Student: How does a nanobody grip a surface where greasy and aromatic side chains lie among charged ones? It has to cover the former without stranding the latter away from water. Our target is riboflavin kinase: MLSGSWPTHGEVGHHDYGDVRYLIWVVPYRGGVGVAEFMEFTGLVASGLGRAHVFMAQDHYQNQFKPLLGSGAWPGTLNIELDDSAHDAWQAIRIASGLPAESTNITCDAEMFRIDGFEREGRSFGGATAMLATLYVGDGLSESVAVLLPDLTRHKDVMELISSRFLREALGLTDGDSVRVVVS

The starting nanobody is: QVQLVESGGGLVQAGGSLRLSCAASGFTEPIWLMWWYRQAPGKEREWVAAISISGGNTWYADSVKGRFTISRDNAKNTVYLQMNSLKPEDTAVYYCNVPVIGGGELVKEYWGQGTQVTVSA

A model of the two together, with the target as the first chain:
Amino acid sequence: MLSGSWPTHGEVGHHDYGDVRYLIWVVPYRGGVGVAEFMEFTGLVASGLGRAHVFMAQDHYQNQFKPLLGSGAWPGTLNIELDDSAHDAWQAIRIASGLPAESTNITCDAEMFRIDGFEREGRSFGGATAMLATLYVGDGLSESVAVLLPDLTRHKDVMELISSRFLREALGLTDGDSVRVVVS
Amino acid sequence: QVQLVESGGGLVQAGGSLRLSCAASGFTEPIWLMWWYRQAPGKEREWVAAISISGGNTWYADSVKGRFTISRDNAKNTVYLQMNSLKPEDTAVYYCNVPVIGGGELVKEYWGQGTQVTVSA
Repeated sequence: MLSGSWPTHGEVGHHDYGDVRYLIWVVPYRGGVGVAEFMEFTGLVASGLGRAHVFMAQDHYQNQFKPLLGSGAWPGTLNIELDDSAHDAWQAIRIASGLPAESTNITCDAEMFRIDGFEREGRSFGGATAMLATLYVGDGLSESVAVLLPDLTRHKDVMELISSRFLREALGLTDGDSVRVVVS
Repeated sequence: QVQLVESGGGLVQAGGSLRLSCAASGFTEPIWLMWWYRQAPGKEREWVAAISISGGNTWYADSVKGRFTISRDNAKNTVYLQMNSLKPEDTAVYYCNVPVIGGGELVKEYWGQGTQVTVSA
């Protein structure tokens, strides 16, 4: 049913928040000359563990998704296993989001939106970074989406997409289908 | 101990209406999301509608938008599905579903036994 997962626990103290490690690269940027006006990613639709639908349905997240998407988000993610060719651009997004990442010569200029975490009944729920994007399927189908990158993600080369629509239904997608995502 | 009890199904003429109910009881985990699914003969089970714990967010499959309305009773852990302008293709067993997060971050899903909806031409 749902293809997304969030790696975060809802309990304070069960995640090692104080042991966050970030790679700090020392290679200076070159004034944006090598920065593309958009970032393009290709990959294959994949299934996740199905946890995203429960976490995303919480009103605290939905209230923050609504300004981003124009309406609430379908409670789930579409997961894209990125092709090797997308690796460097994905590292740029991870760096810009404050996540551990390998060095890359690509600079991310995408506008980033903050999704704040919260606490509820003694459990802590993590935040995320979001970016607006377009998902393309084949030659004629596209859908406006957002890339969601949870602060505590355990994924390395998996892009999670959210939308007001159930993307598999809207675009006729199944696992293994090739897609293209353009982050703006 | 956990129970999901659907009711309100039946036989109705095309263009008619039915209201389904799903009462949830016995849950020890928080309920954040409740769903309606349906399964027509020879087809796979498909989602129909969902509602968040507060009732502030609702979602609908494209095939039912504008005809079906999901709602909940804040006091009773009960979810309703108002089905208007029914079509023969809405004929199915309708199931209530509640996913929860259990220990170890595992999702548990609870399903009711279903209620039959039959829409005659």

Tutor: Every structure here is a prediction, and every verdict on binding is calculated from those structures, not measured. Numbering runs sequentially along each chain, without an antibody scheme. We compare each variant with the working design, the best so far.

Student: What does Leu33Glu do in the binder's CDR1?

Tutor: It is predicted to bind worse. Leu33 rests against the target's His53 and Ala57, whereas the glutamate variant cannot be placed reliably. Burying a charge in place of leucine is probably costly.

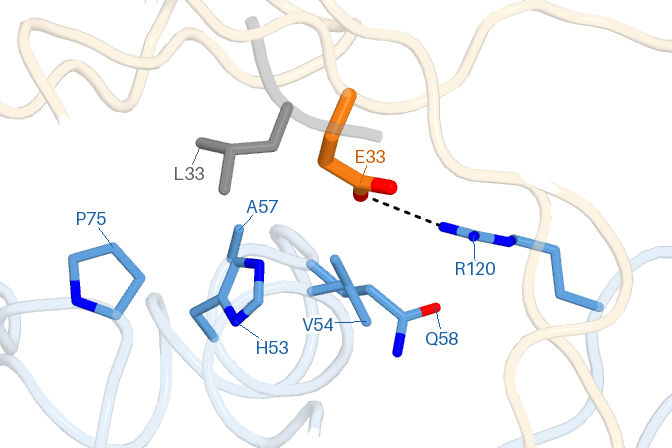
Leu33Glu near the target's His53 and Ala57, with the old side chain gray, the new one orange and target residues blue. Each close-up shows one of several predicted models, with close polar atoms joined by dashes; the text follows the consensus of the predictions, so the two can differ.

Student: And Trp32Gly, next door?

Tutor: The modelled interaction gets much weaker. Trp32 lies against the target's Val54, Gln58 and Arg120, and no dependable arrangement emerges without it. Glycine removes the side chain and may also loosen the loop.

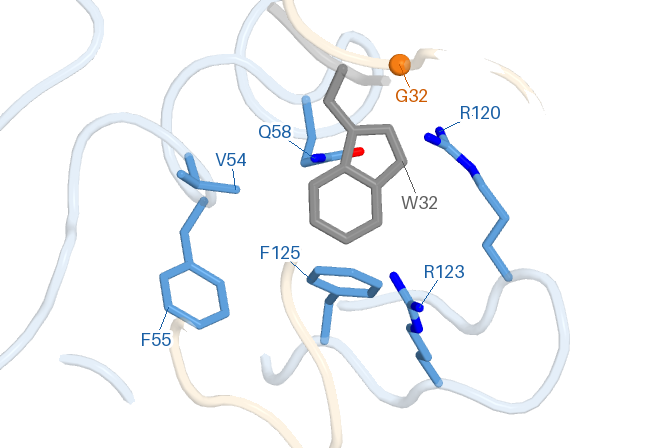
Trp32Gly with the target's Val54, Gln58 and Arg120.

Student: What about Leu33Phe?

Tutor: Predicted binding is far worse, and the binder's placement becomes uncertain. Phenylalanine is hydrophobic too, so I suspect its rigid ring does not fit where leucine meets the target's His53 and Ala57.

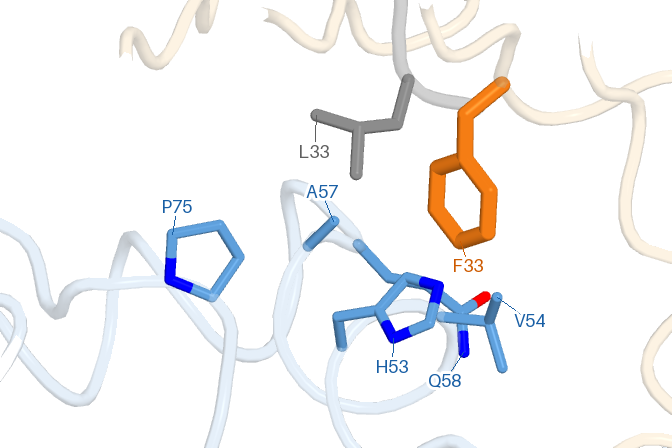
Leu33Phe with the target's His53, Val54 and Ala57.

Student: How does Ser54Lys fare in CDR2?

Tutor: Predicted binding is about the same. Serine's hydrogen bond to the target's Asp59 gives way to a salt bridge with Glu121, while the binder's Ile101 reaches the target's Arg123. Trading one polar partner for another seems to bring no net gain, so Ser54 stays.

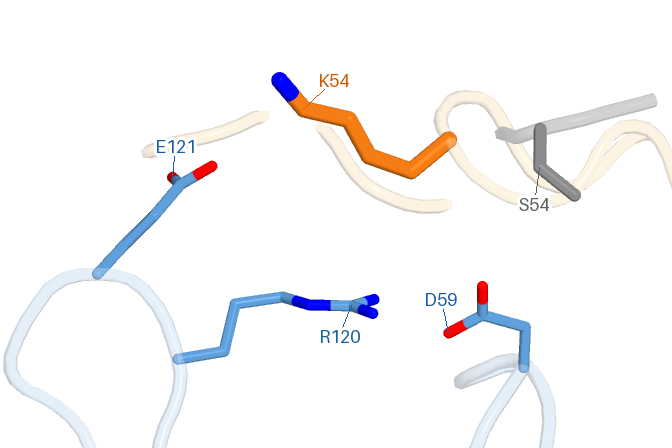
Ser54Lys with the target's Asp59 and Glu121.

Student: And Trp32Ile?

Tutor: This variant is predicted to bind better and becomes the working design. Isoleucine keeps the target's Val54 and Gln58 and exchanges Arg120 for Ala57, perhaps because a compact hydrophobe sits closer to the helix. The binder's Asp62 gains a backbone hydrogen bond with the target's Glu169, although binder Asn57 loses its bond to Asp59 and binder Glu105 its salt bridge to Arg51.

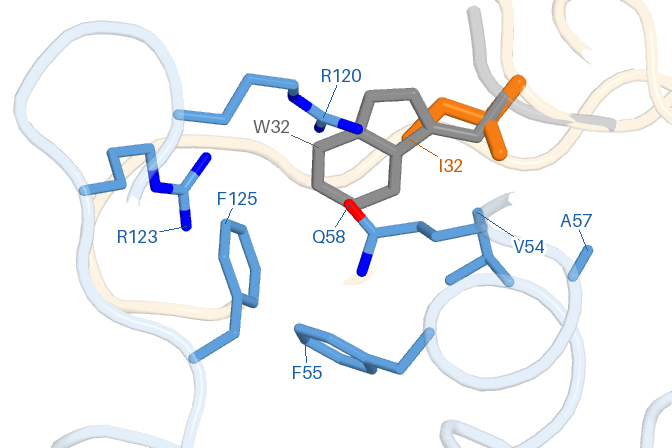
Trp32Ile with the target's Val54, Ala57, Gln58 and Arg120.

Student: What about Ser52Phe in CDR2 together with Pro99Lys in CDR3?

Tutor: The pair is predicted to bind much worse, with no trustworthy complex to inspect. Ser52 only grazes the target's Ala57 and Asp59, and Pro99 leans on His53 and Val54. The ring could crowd the interface or the lysine could bury a charge; we cannot separate the two.

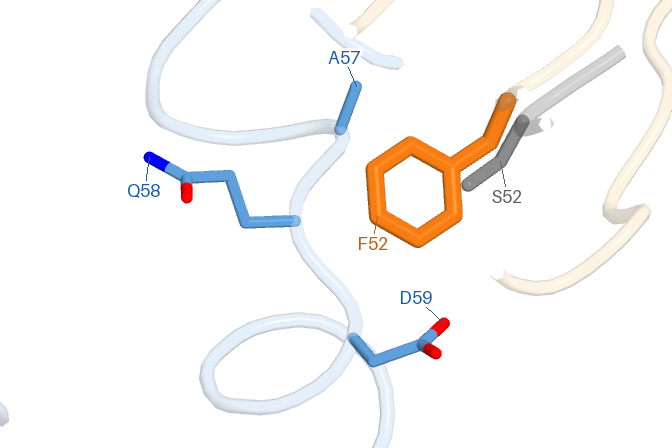
Ser52Phe with the target's Ala57, Gln58 and Asp59.

Student: And Pro99Met with Ile101Met, both in CDR3?

Tutor: The modelled interaction hardly changes, so neither is kept. Met99 meets the same target residues as proline, and Met101 adds Arg123 and Phe125 to Val54 and Phe55. The polar links from the binder's Asn57 and Glu105 return, but its Ile32 slips off the target's Ala57 and Gln58. Gains and losses may cancel.

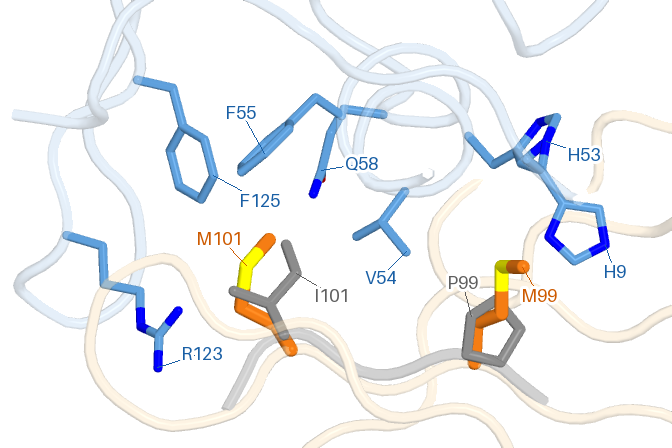
Pro99Met and Ile101Met with the target's His53, Val54, Phe55, Arg123 and Phe125.

Student: What does Leu33His do?

Tutor: It is predicted to bind far worse. In the working design, leucine touches the target's His53, Ala57 and Pro75; with histidine the docking is unresolved. A flat, polar ring probably suits that space poorly.

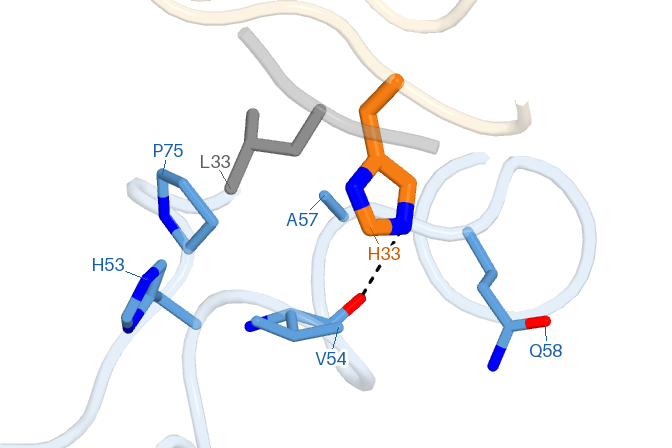
Leu33His with the target's His53, Ala57 and Pro75.

Student: And Gly55Asp in CDR2?

Tutor: The modelled interaction gets weaker. Glycine's backbone hydrogen-bonds to the target's Asp59, whereas aspartate loses that bond and puts one negative charge against another. Repulsion may contribute, and a new contact between the binder's Val107 and the target's Phe55 does not compensate.

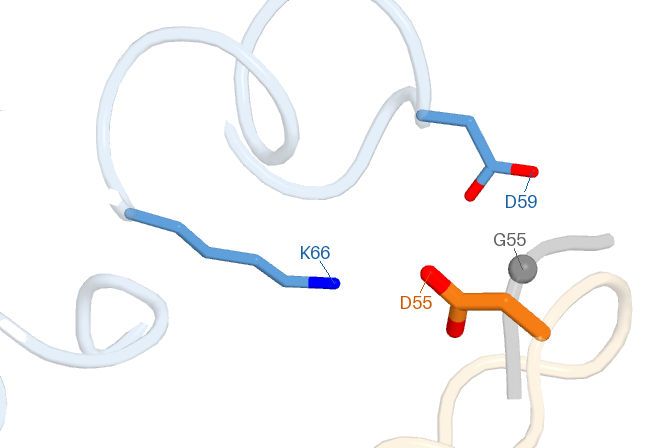
Gly55Asp with the target's Asp59 and Lys66.

Student: What about Gly55Tyr with Asn57Ala, in that same loop?

Tutor: Together they are predicted to bind worse. Tyrosine lies against the target's Asp59 and Gln62, but glycine's backbone bond is gone. Alanine gives up asparagine's hydrogen bond to the target's Lys66 and finds no lasting partner. Either loss could matter.

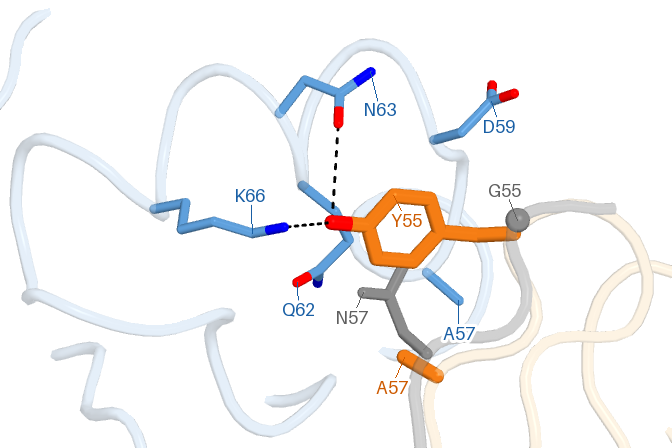
Gly55Tyr and Asn57Ala with the target's Asp59, Gln62 and Lys66.

Student: How about Ile53Ser in CDR2 with Pro99Glu?

Tutor: The modelled interaction gets stronger, and both enter the working design. Ile53 has no consistent partner, but serine hydrogen-bonds to the target's Asp59. Glu99 keeps proline's contacts with the target's His53 and Val54 and adds a hydrogen bond to His53. CDR3 also makes new contacts with Phe55 and Gln58, while the binder's Leu33 and Trp35 leave His53. Well-matched polar groups plausibly help, though neither mutation can take sole credit.

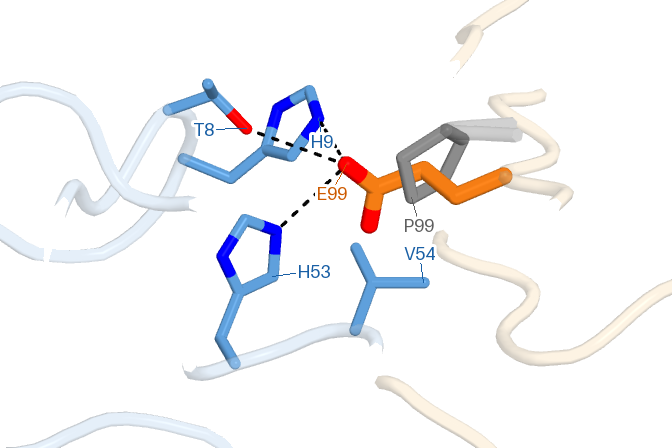
Pro99Glu with the target's His53 and Val54.

Student: And Trp59Gly in CDR2?

Tutor: Predicted binding becomes much worse, and the complex is poorly defined. Trp59 spreads across the target's Gln62, Ala73, Trp74 and Pro75 and hydrogen-bonds to the backbone of Ala73. Glycine offers neither that broad surface nor the ring's hydrogen-bond donor.

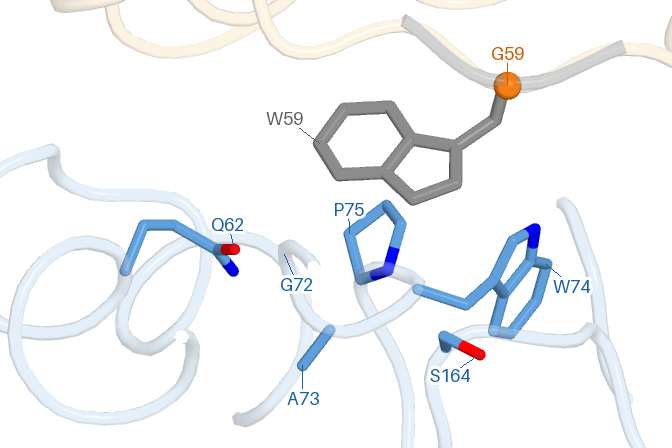
Trp59Gly laid onto the earlier design's pose, with the target's Gln62, Ala73, Trp74 and Pro75.

Student: What about Leu33Trp?

Tutor: This is predicted to bind far worse, without a credible placement. Leucine here sits against the target's Ala57 and Pro75. With all the rings faring worse than glutamate, shape appears to matter even more than polarity at this position.

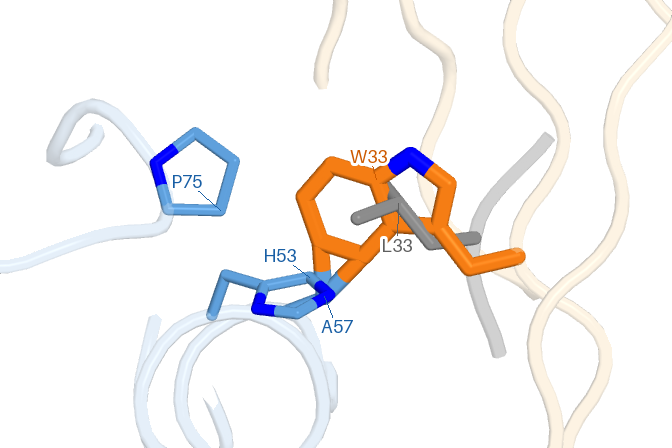
Leu33Trp with the target's His53, Ala57 and Pro75.

Student: And Ile32Trp, restoring the original residue?

Tutor: It is predicted to bind better and is carried forward. Isoleucine contacts the target's Val54, Ala57 and Gln58, yet tryptophan merely brushes Val54. Instead, the binder's Ile31 settles against Gln58, Arg120 and Phe125, while a few contacts from CDR2 and CDR3 lapse. Tryptophan's own contacts do not explain the gain. It may reposition CDR1 now that the binder carries Ser53 and Glu99, so a residue's value seems to depend on its background.

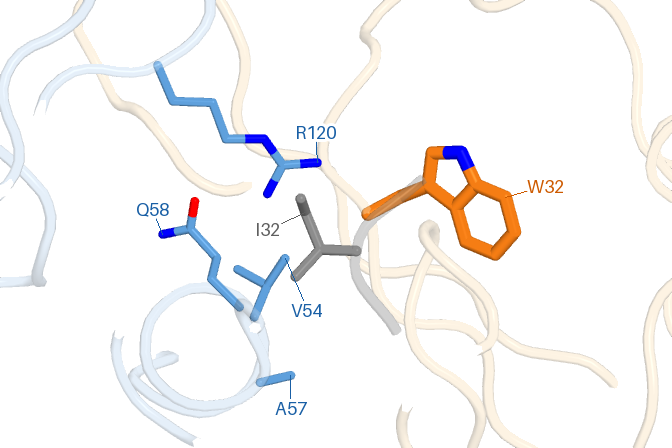
Ile32Trp with the target's Val54, Ala57, Gln58 and Arg120.

Student: What do Ile31Asn in CDR1 and Gly103Leu in CDR3 do together?

Tutor: They weaken the modelled interaction. Asparagine hydrogen-bonds to the target's Arg120 but gives up isoleucine's packing with Gln58, Arg120 and Phe125. Gly103 skims the target's Arg123, and leucine finds no regular partner. Lost nonpolar cover could be responsible, as could a less flexible CDR3.

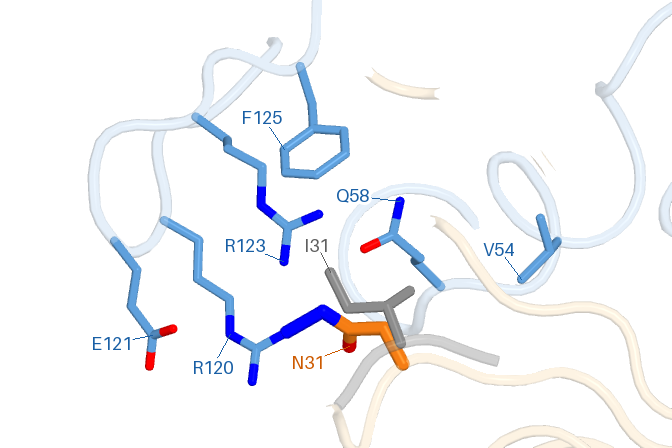
Ile31Asn with the target's Gln58, Arg120 and Phe125.

Student: And Ser52Asn with Ile101Leu?

Tutor: This variant is predicted to bind better, and it becomes the working design. Where serine hardly reaches, Asn52 rests on the target's Ala57 and hydrogen-bonds to its backbone and to Asp59. Leu101 retains the target's Val54, Phe55 and Phe125 and adds Arg123. Binder Ser53 gains a hydrogen bond to Arg120, while binder Trp59 loses Trp74 and binder Val107 loses Phe55. The amide's reach and leucine's shape may both help, but neither is tested alone.

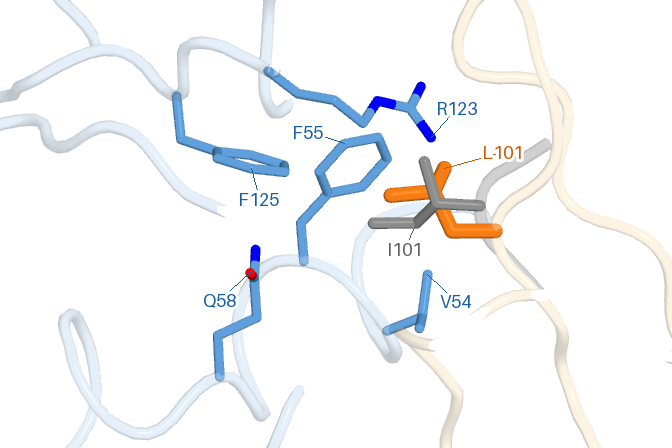
Ile101Leu with the target's Val54, Phe55, Arg123 and Phe125.

Student: What about Gly102Met with Leu106Ile in CDR3?

Tutor: Predicted binding is essentially unchanged, so neither is adopted. Position 102 bonds to the target's Arg123 through its backbone either way, and neither residue at 106 engages the target consistently. The binder's Gly104 adds a backbone bond to Arg123 without evident benefit.

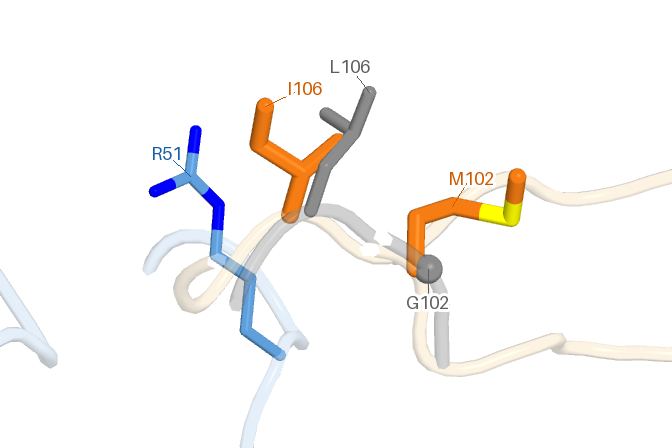
Gly102Met and Leu106Ile with the target's Arg51.

Student: And Trp59Tyr?

Tutor: The modelled interaction gets much weaker, leaving the binder's position in doubt. Tryptophan here covers the target's Ala57, Gln62 and Pro75 while bonding to the backbone of Ala73. Tyrosine is aromatic too, but probably cannot match both that footprint and the placement of the donor.

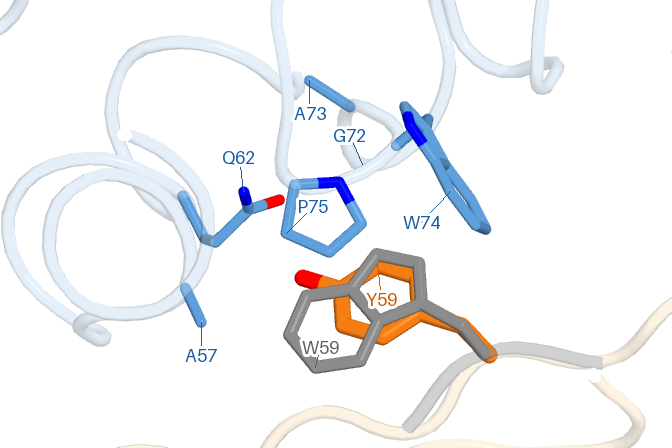
Trp59Tyr laid onto the earlier design's pose, with the target's Ala57, Gln62, Ala73 and Pro75.

Student: Which design comes out best overall?

Tutor: The one carrying Ser52Asn, Ile53Ser, Pro99Glu and Ile101Leu, with Trp32 restored. It is predicted to bind far better than the start, and its interface is modelled with confidence: QVQLVESGGGLVQAGGSLRLSCAASGFTEPIWLMWWYRQAPGKEREWVAAINSSGGNTWYADSVKGRFTISRDNAKNTVYLQMNSLKPEDTAVYYCNVEVLGGGELVKEYWGQGTQVTVSA

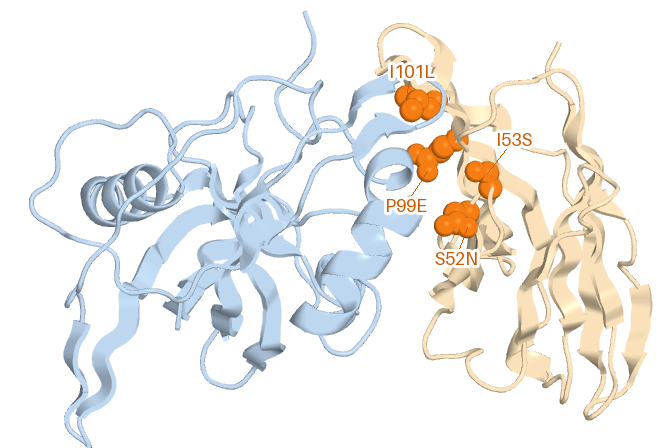
The whole final complex, with the target pale blue, the binder pale orange and side chains that differ from the start as orange spheres.

Student: So what does this target want from a binder?

Tutor: The predictions favor closely fitted nonpolar side chains: binder Leu33 against the target's Ala57 and Pro75, and binder Trp59 beside it, bonding to the backbone of Ala73. The binder's Ile31 and Leu101 cover the patch around the target's Phe125, while its Trp35 and framework Trp47 meet Trp74. Position 32 does well with a substantial hydrophobe, the choice depending on context.

Around these, the models favor matched polar groups, though the added ones are tested only in pairs. The binder's Asn52, Ser53, Ser54 and Asn57 offer hydrogen bonds to the target's Asp59, Lys66 and Arg120. Binder Glu99 pairs with the target's His53, and binder Asp62 with Arg165.

The predictions argue against rings or a negative charge at binder position 33, glycine at 32, and giving up Trp59 even for tyrosine. They also favor keeping Gly55, and especially avoiding an acid there, next to the target's Asp59.